User: A loop proline, its backbone hydrogen-bonded to a nanobody tyrosine, marks this site on a bacterial coenzyme Q-binding protein COQ10 START domain-containing protein.

Target: MAKAEYSQTVDVPLEKFFDTIVGYENYPQFVEGCKKVEVERKAAGHAVVKYHVSMMKDLWYRLEQTEDRASGKMSWKLIDSDTLKSNVGEWTLKPGKNPNQTDIDYKLDIEFNIPVPGFILSKLVKGSLPAMVKSFEKFAKTGK

Starting nanobody: EVQLVESGGGLVQAGGSLRLSCVASGITIGNYLMAWYRQPPGNERDWVATIYKDDKFYADSVKGRFTVSRDNAKNTLYLQMNSLEPEDTATYYCWDFRFDIWGQGTLVTVSS

Here is the predicted structure of the unmutated complex.
Amino acid sequence: MAKAEYSQTVDVPLEKFFDTIVGYENYPQFVEGCKKVEVERKAAGHAVVKYHVSMMKDLWYRLEQTEDRASGKMSWKLIDSDTLKSNVGEWTLKPGKNPNQTDIDYKLDIEFNIPVPGFILSKLVKGSLPAMVKSFEKFAKTGK
Amino acid sequence: EVQLVESGGGLVQAGGSLRLSCVASGITIGNYLMAWYRQPPGNERDWVATIYKDDKFYADSVKGRFTVSRDNAKNTLYLQMNSLEPEDTATYYCWDFRFDIWGQGTLVTVSS
């Protein structure tokens, strides 16, 4: 079981950053290791997204995404995967000190269906979060 | 076909040293995540050490005494075991994350 949490202020208005995190179809353009996504919109604020990623190996997982714009939260849980036993997490967005900034909190709890000590995976995953958040911020600003 | 084959186990006196080898075939060890585990007689398999790229991690019980390393030219993962204790007696296994495969194991017996 790998757990990671990361907090940062980004220089993007809240609604624009929220649009970026729920724009799953765009992830292959800017999310490191994300090869392909397949998005199925169920109802307002609910999507099933299948991600094909290359991290420590090629793998896929399918997540049930819940988008709560009123609270600034997007959360997920695992439907199925070829490698993951669980994948639960959330973005929490709050207004920053000014209208052009957003305070974000990112939480992730994943488990592989293979015996690896959770603290090792947590360290490796946590180390990747600052770069991931920067890639979202850059895409929100530039579309690239 | 992907295989991992451990070797280098044996009987050693407490305080002694051994170097275990895990030769991979059918895959390139590269910079991918691999690990050593051990199963003491009559017990569950315990984690010993992990290597990923340049990062190395060790169980508290072996930290400072054991070193994991690899030689990509020989496609081999190593575990250098120093200052061996009777509690290190176990069958040692090499494991690859990508394919979730184990070697057959190599027995290490540390006598007092």

How do they meet?

Reply: The structures and binding effects here are all computed, not measured. Numbering is sequential along each chain, not an antibody scheme. That proline is target Pro115, and its partner is framework Tyr37. The site spans two target loops, around Met56 and Pro115, and a helix carrying Phe119, Ile120, Lys123 and Leu124.

User: What happens with the nanobody changes p.Leu33Val in CDR1 and p.Trp95Lys in CDR3?

Reply: This variant is far less likely to bind, by the model, and cannot be placed reliably. Leu33 only grazes target Met56, but Trp95 covers target Ile114, Pro115 and Val116. A charge against that nonpolar loop may be costly, though the changes are not separated.

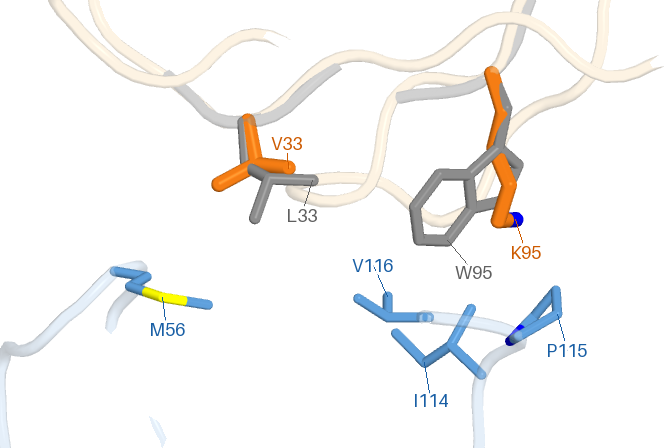
The p.Leu33Val and p.Trp95Lys variant laid onto the earlier pose near target Met56 and Ile114 to Val116, with old side chains gray, new ones orange and target residues blue. Here and below, any dashes link polar atoms that lie close in one sampled model; a bond that most other predictions lack is treated as absent in the text.

User: What about p.Leu33Phe and p.Met34Glu, both in CDR1?

Reply: The predicted chance of binding hardly moves, so the start remains the baseline. Phe33 reaches target Val116, Ile120 and Leu124, while position 34 makes no lasting contact either way. Losses in CDR3, including Arg98's backbone hydrogen bond to target Lys57, may offset the gain.

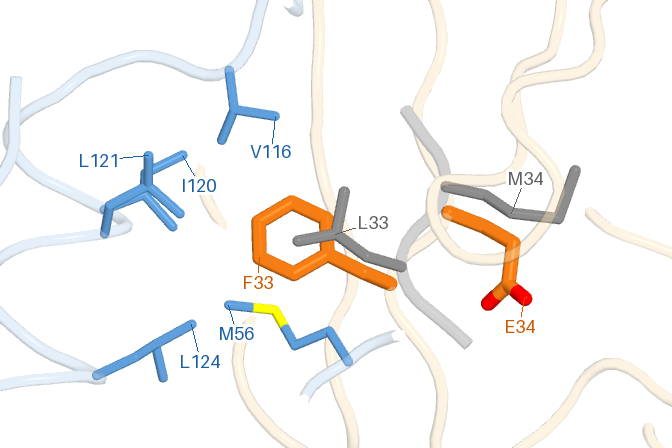
Changes p.Leu33Phe and p.Met34Glu with target Met56, Val116, Ile120 and Leu124.

User: And p.Phe97Leu with p.Asp100Ser, in CDR3?

Reply: By the model, binding becomes far more likely, and this is the new baseline. Leu97 keeps target Met56, Lys57 and Ile114 but gives up Phe112 and Val116. Ser100 brushes target Lys57, whereas Asp100 lay against Ile114. Trp95, Arg98 and Trp102 also lose contacts, so the contacts don't explain the gain.

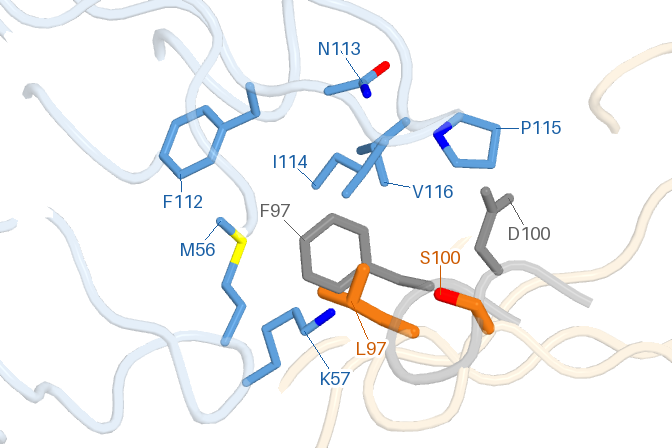
Changes p.Phe97Leu and p.Asp100Ser with target Met56, Lys57, Phe112, Ile114 and Val116.

User: How does p.Lys56Thr in CDR2 fare with p.Leu97Phe?

Reply: The model makes it much less likely to bind. Nanobody position 56 stays clear of the target, and Phe97 meets target Met56, Lys57 and Ile114 just as leucine does. Together with the previous variant, this suggests that leucine fits better, though neither isolates it.

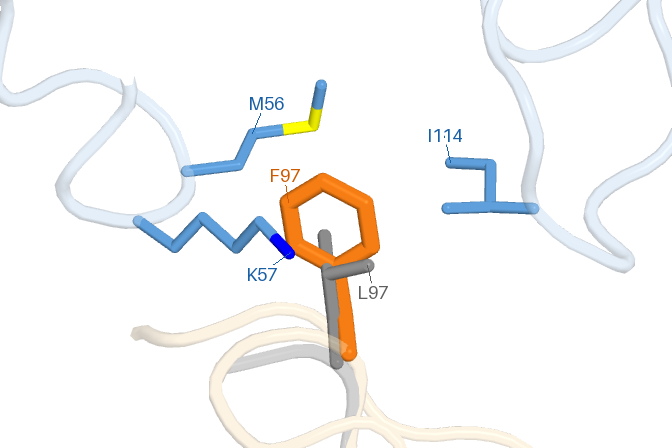
Change p.Leu97Phe with target Met56, Lys57 and Ile114.

User: What do p.Arg98Ile and p.Ser100Arg do in CDR3?

Reply: They leave modelled binding far less likely. Arg98 rests against target Lys57, a contact that Ile98 lacks. Arg100 hydrogen-bonds to target Thr83 but brings a positive charge close to Lys57, so repulsion may contribute.

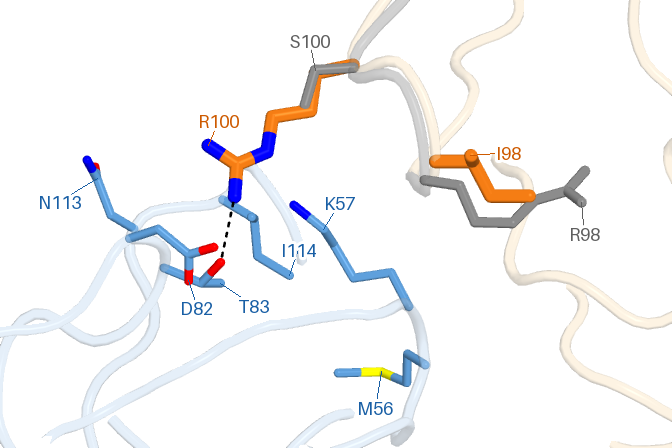
Changes p.Arg98Ile and p.Ser100Arg with target Lys57, Thr83 and Ile114.

User: And p.Trp95Tyr alone?

Reply: This variant is more likely to bind, by the model, and becomes the baseline. Tyr95 keeps target Pro115 and releases Val116, which Leu97 picks up. Framework Trp102 regains target Pro115, and Ser100 hydrogen-bonds to target Lys57. The smaller ring seems to let its neighbours settle closer.

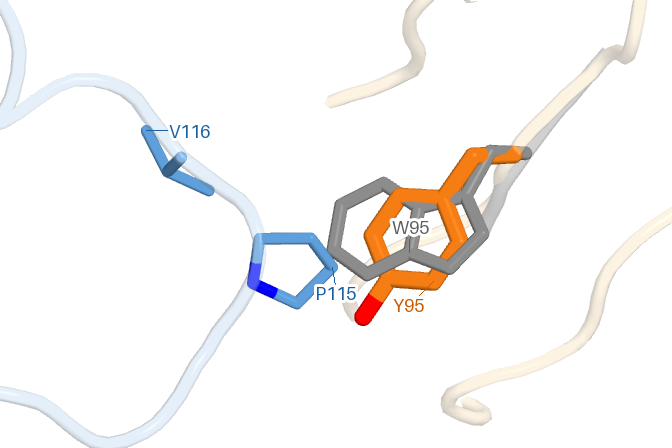
Change p.Trp95Tyr with target Pro115 and Val116.

User: What comes of p.Phe57Leu in CDR2 with p.Leu97Pro?

Reply: Binding is much less likely by the model, which finds no dependable arrangement. In the baseline, Phe57 lies on target Ile120 and Lys123, and Leu97 bridges both target loops. Losing the aromatic ring could hurt, as could proline's constraint on the CDR3 backbone.

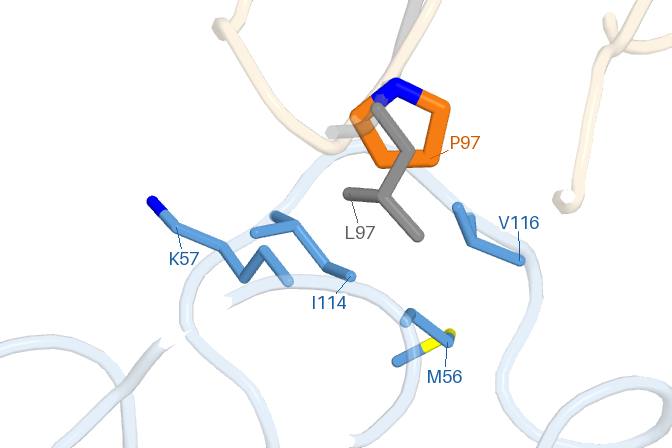
Change p.Leu97Pro with target Met56, Lys57, Ile114 and Val116.

User: And p.Thr50Leu in CDR2 with p.Leu97Trp?

Reply: The predicted likelihood of binding drops sharply, with no trustworthy placement. Baseline Thr50 touches target Ile120, and Leu97 sits between the target loops. Both replacements are larger, so crowding at either position is plausible.

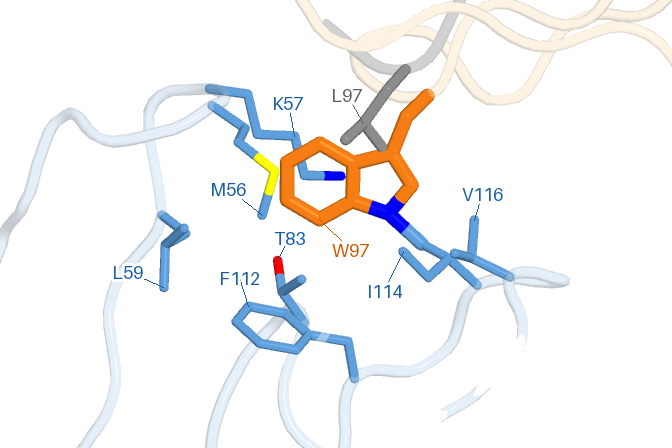
Change p.Leu97Trp with target Met56, Lys57, Phe112, Ile114 and Val116.

User: How about p.Tyr95Phe with p.Ser100Thr?

Reply: The pair is about as likely to bind as the baseline, by the model, and is not kept. Phe95 still lies against target Pro115, and Thr100 preserves the hydrogen bond to target Lys57. Tyrosine's hydroxyl therefore looks dispensable.

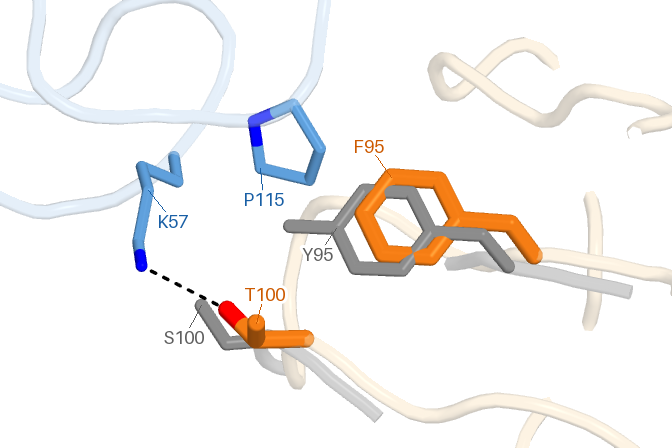
Changes p.Tyr95Phe and p.Ser100Thr with target Lys57 and Pro115.

User: What does p.Arg98Lys do?

Reply: It leaves the modelled chance of binding essentially unchanged, and the baseline stands. Both side chains skim target Met56 and Lys57, and lysine also grazes Asp58. Either long, positive residue seems acceptable at this edge.

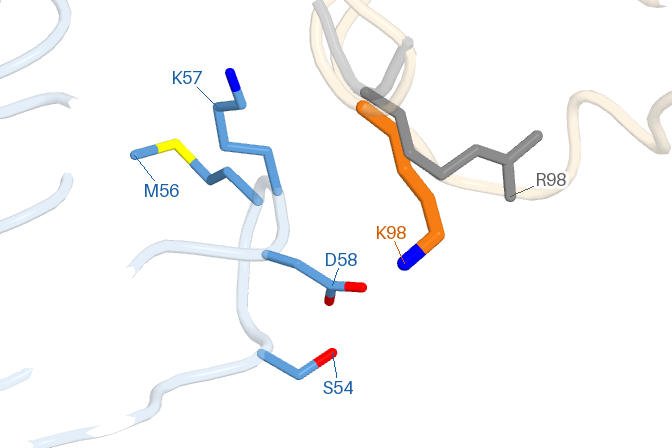
Change p.Arg98Lys with target Met56, Lys57 and Asp58.

User: And p.Tyr52Val in CDR2 with p.Leu97Asp?

Reply: By the model, this variant is less likely to bind. Val52 retains target Leu124 but loses Met56. Asp97 trades leucine's packing across both loops for a backbone hydrogen bond to target Lys57. Both changes uncover nonpolar surface, which probably outweighs that bond.

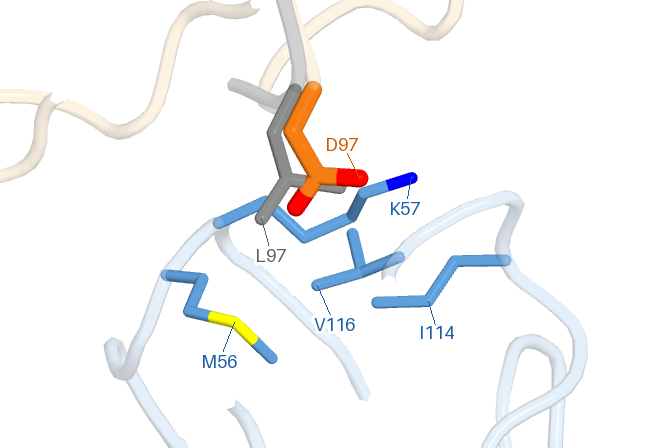
Change p.Leu97Asp with target Met56, Lys57, Ile114 and Val116.

User: What about p.Phe57Trp with p.Ser100Asp?

Reply: Predicted binding is more likely, and both carry forward into the baseline. Trp57 keeps target Ile120 and exchanges Lys123 for Phe119 and Leu124. Asp100 loses serine's hydrogen bond to target Lys57 and has no lasting contact. The broader ring on the nonpolar helix face is a plausible cause, though it is not tested alone.

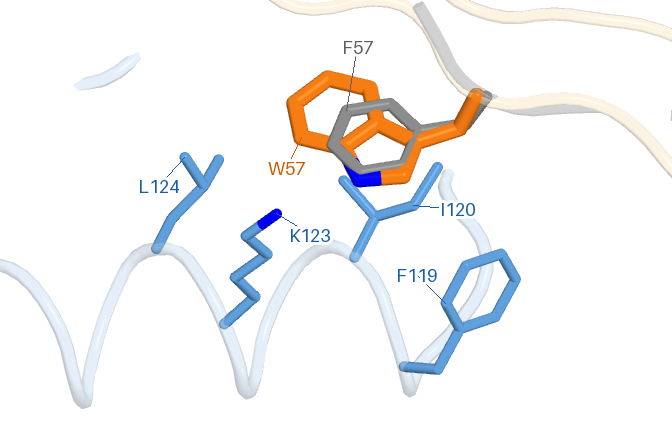
Change p.Phe57Trp with target Phe119, Ile120, Lys123 and Leu124.

User: And p.Lys56Leu?

Reply: Binding is about equally likely by the model, so the baseline stays. Neither side chain engages the target, which fits a tolerant position and hints that the earlier loss with p.Lys56Thr owes more to Phe97.

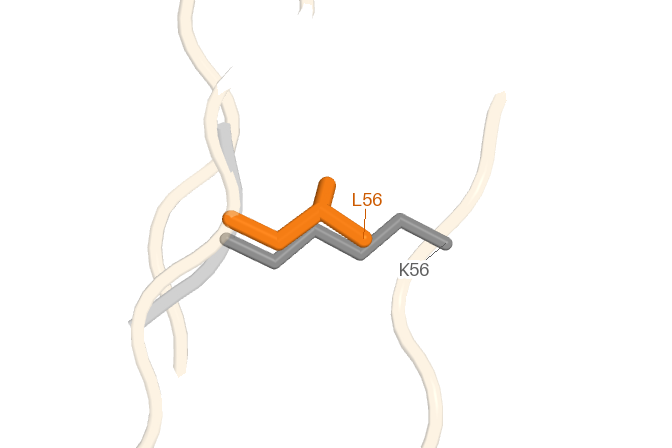
Change p.Lys56Leu, with no target residue near enough to draw.

User: How do p.Leu97Thr and p.Arg98Ser fare?

Reply: The model rates this variant less likely to bind. Of leucine's four-residue stretch of partners across the two loops, Thr97 keeps only target Ile114, and Ser98 just brushes target Lys57. Tyr52 gains a hydrogen bond to the backbone of target Met55, apparently too little to repay the lost packing.

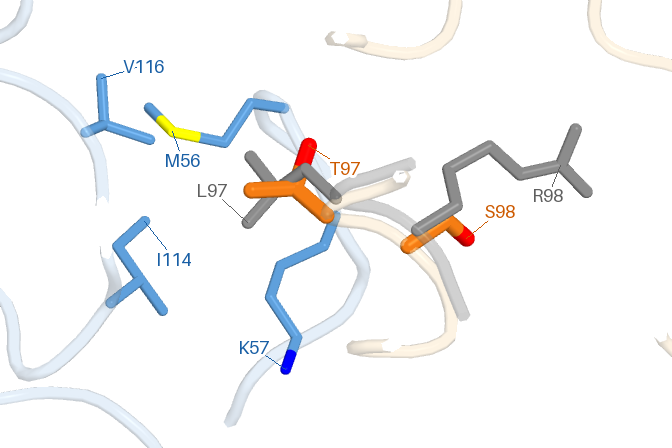
Changes p.Leu97Thr and p.Arg98Ser with target Met56, Lys57, Ile114 and Val116.

User: And p.Leu33Tyr with p.Tyr52Gly?

Reply: They make binding far less likely, by the model. Tyr33 leaves target Val116 for Met56 and Leu124, the residues Tyr52 covers in the baseline. Gly52 holds nothing, and Leu97 loses target Lys57. A ring supplied from CDR1 seems a poor substitute, and glycine may also loosen CDR2.

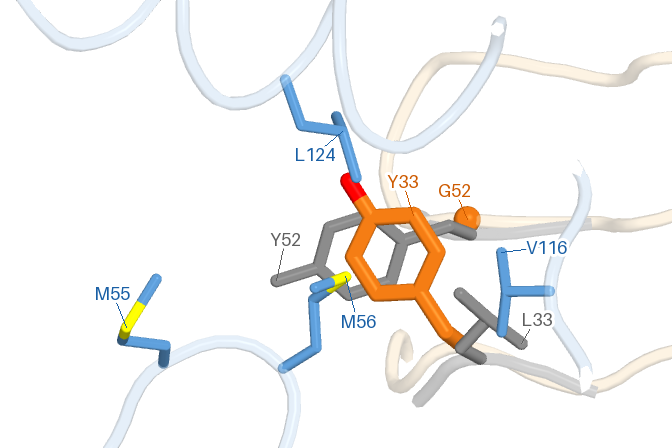
Changes p.Leu33Tyr and p.Tyr52Gly with target Met55, Met56, Val116 and Leu124.

User: Which design comes out best?

Reply: It carries p.Phe57Trp, p.Trp95Tyr and p.Phe97Leu, with position 100 back to aspartate. The model places it confidently and finds it far more likely to bind than the start.

Final nanobody: EVQLVESGGGLVQAGGSLRLSCVASGITIGNYLMAWYRQPPGNERDWVATIYKDDKWYADSVKGRFTVSRDNAKNTLYLQMNSLEPEDTATYYCYDLRFDIWGQGTLVTVSS

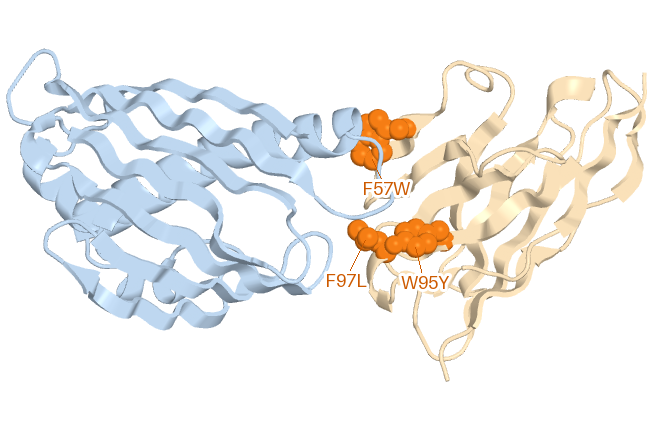
The whole final complex, target pale blue and nanobody pale orange, with side chains that differ from the start as orange spheres.

User: So what does this target want from a binder?

Reply: The predictions favor a largely aromatic, nonpolar surface. Around target Pro115, they favor Tyr37 for the backbone hydrogen bond, Trp102 alongside, and tyrosine or phenylalanine at 95. Leucine at 97 bridges the target loops, with Leu33 against target Val116. Trp47, Thr50 and Trp57 cover the target helix around Ile120, while Tyr52 links target Met56 and Leu124. Nanobody position 56 appears tolerant, and 98 takes arginine or lysine.

The predictions disfavor lysine at 95, bulky, polar or proline replacements at 97, a smaller side chain at 52, and arginine at 100 beside target Lys57. Each of those cautions rests on paired changes, so the individual blame is inferred.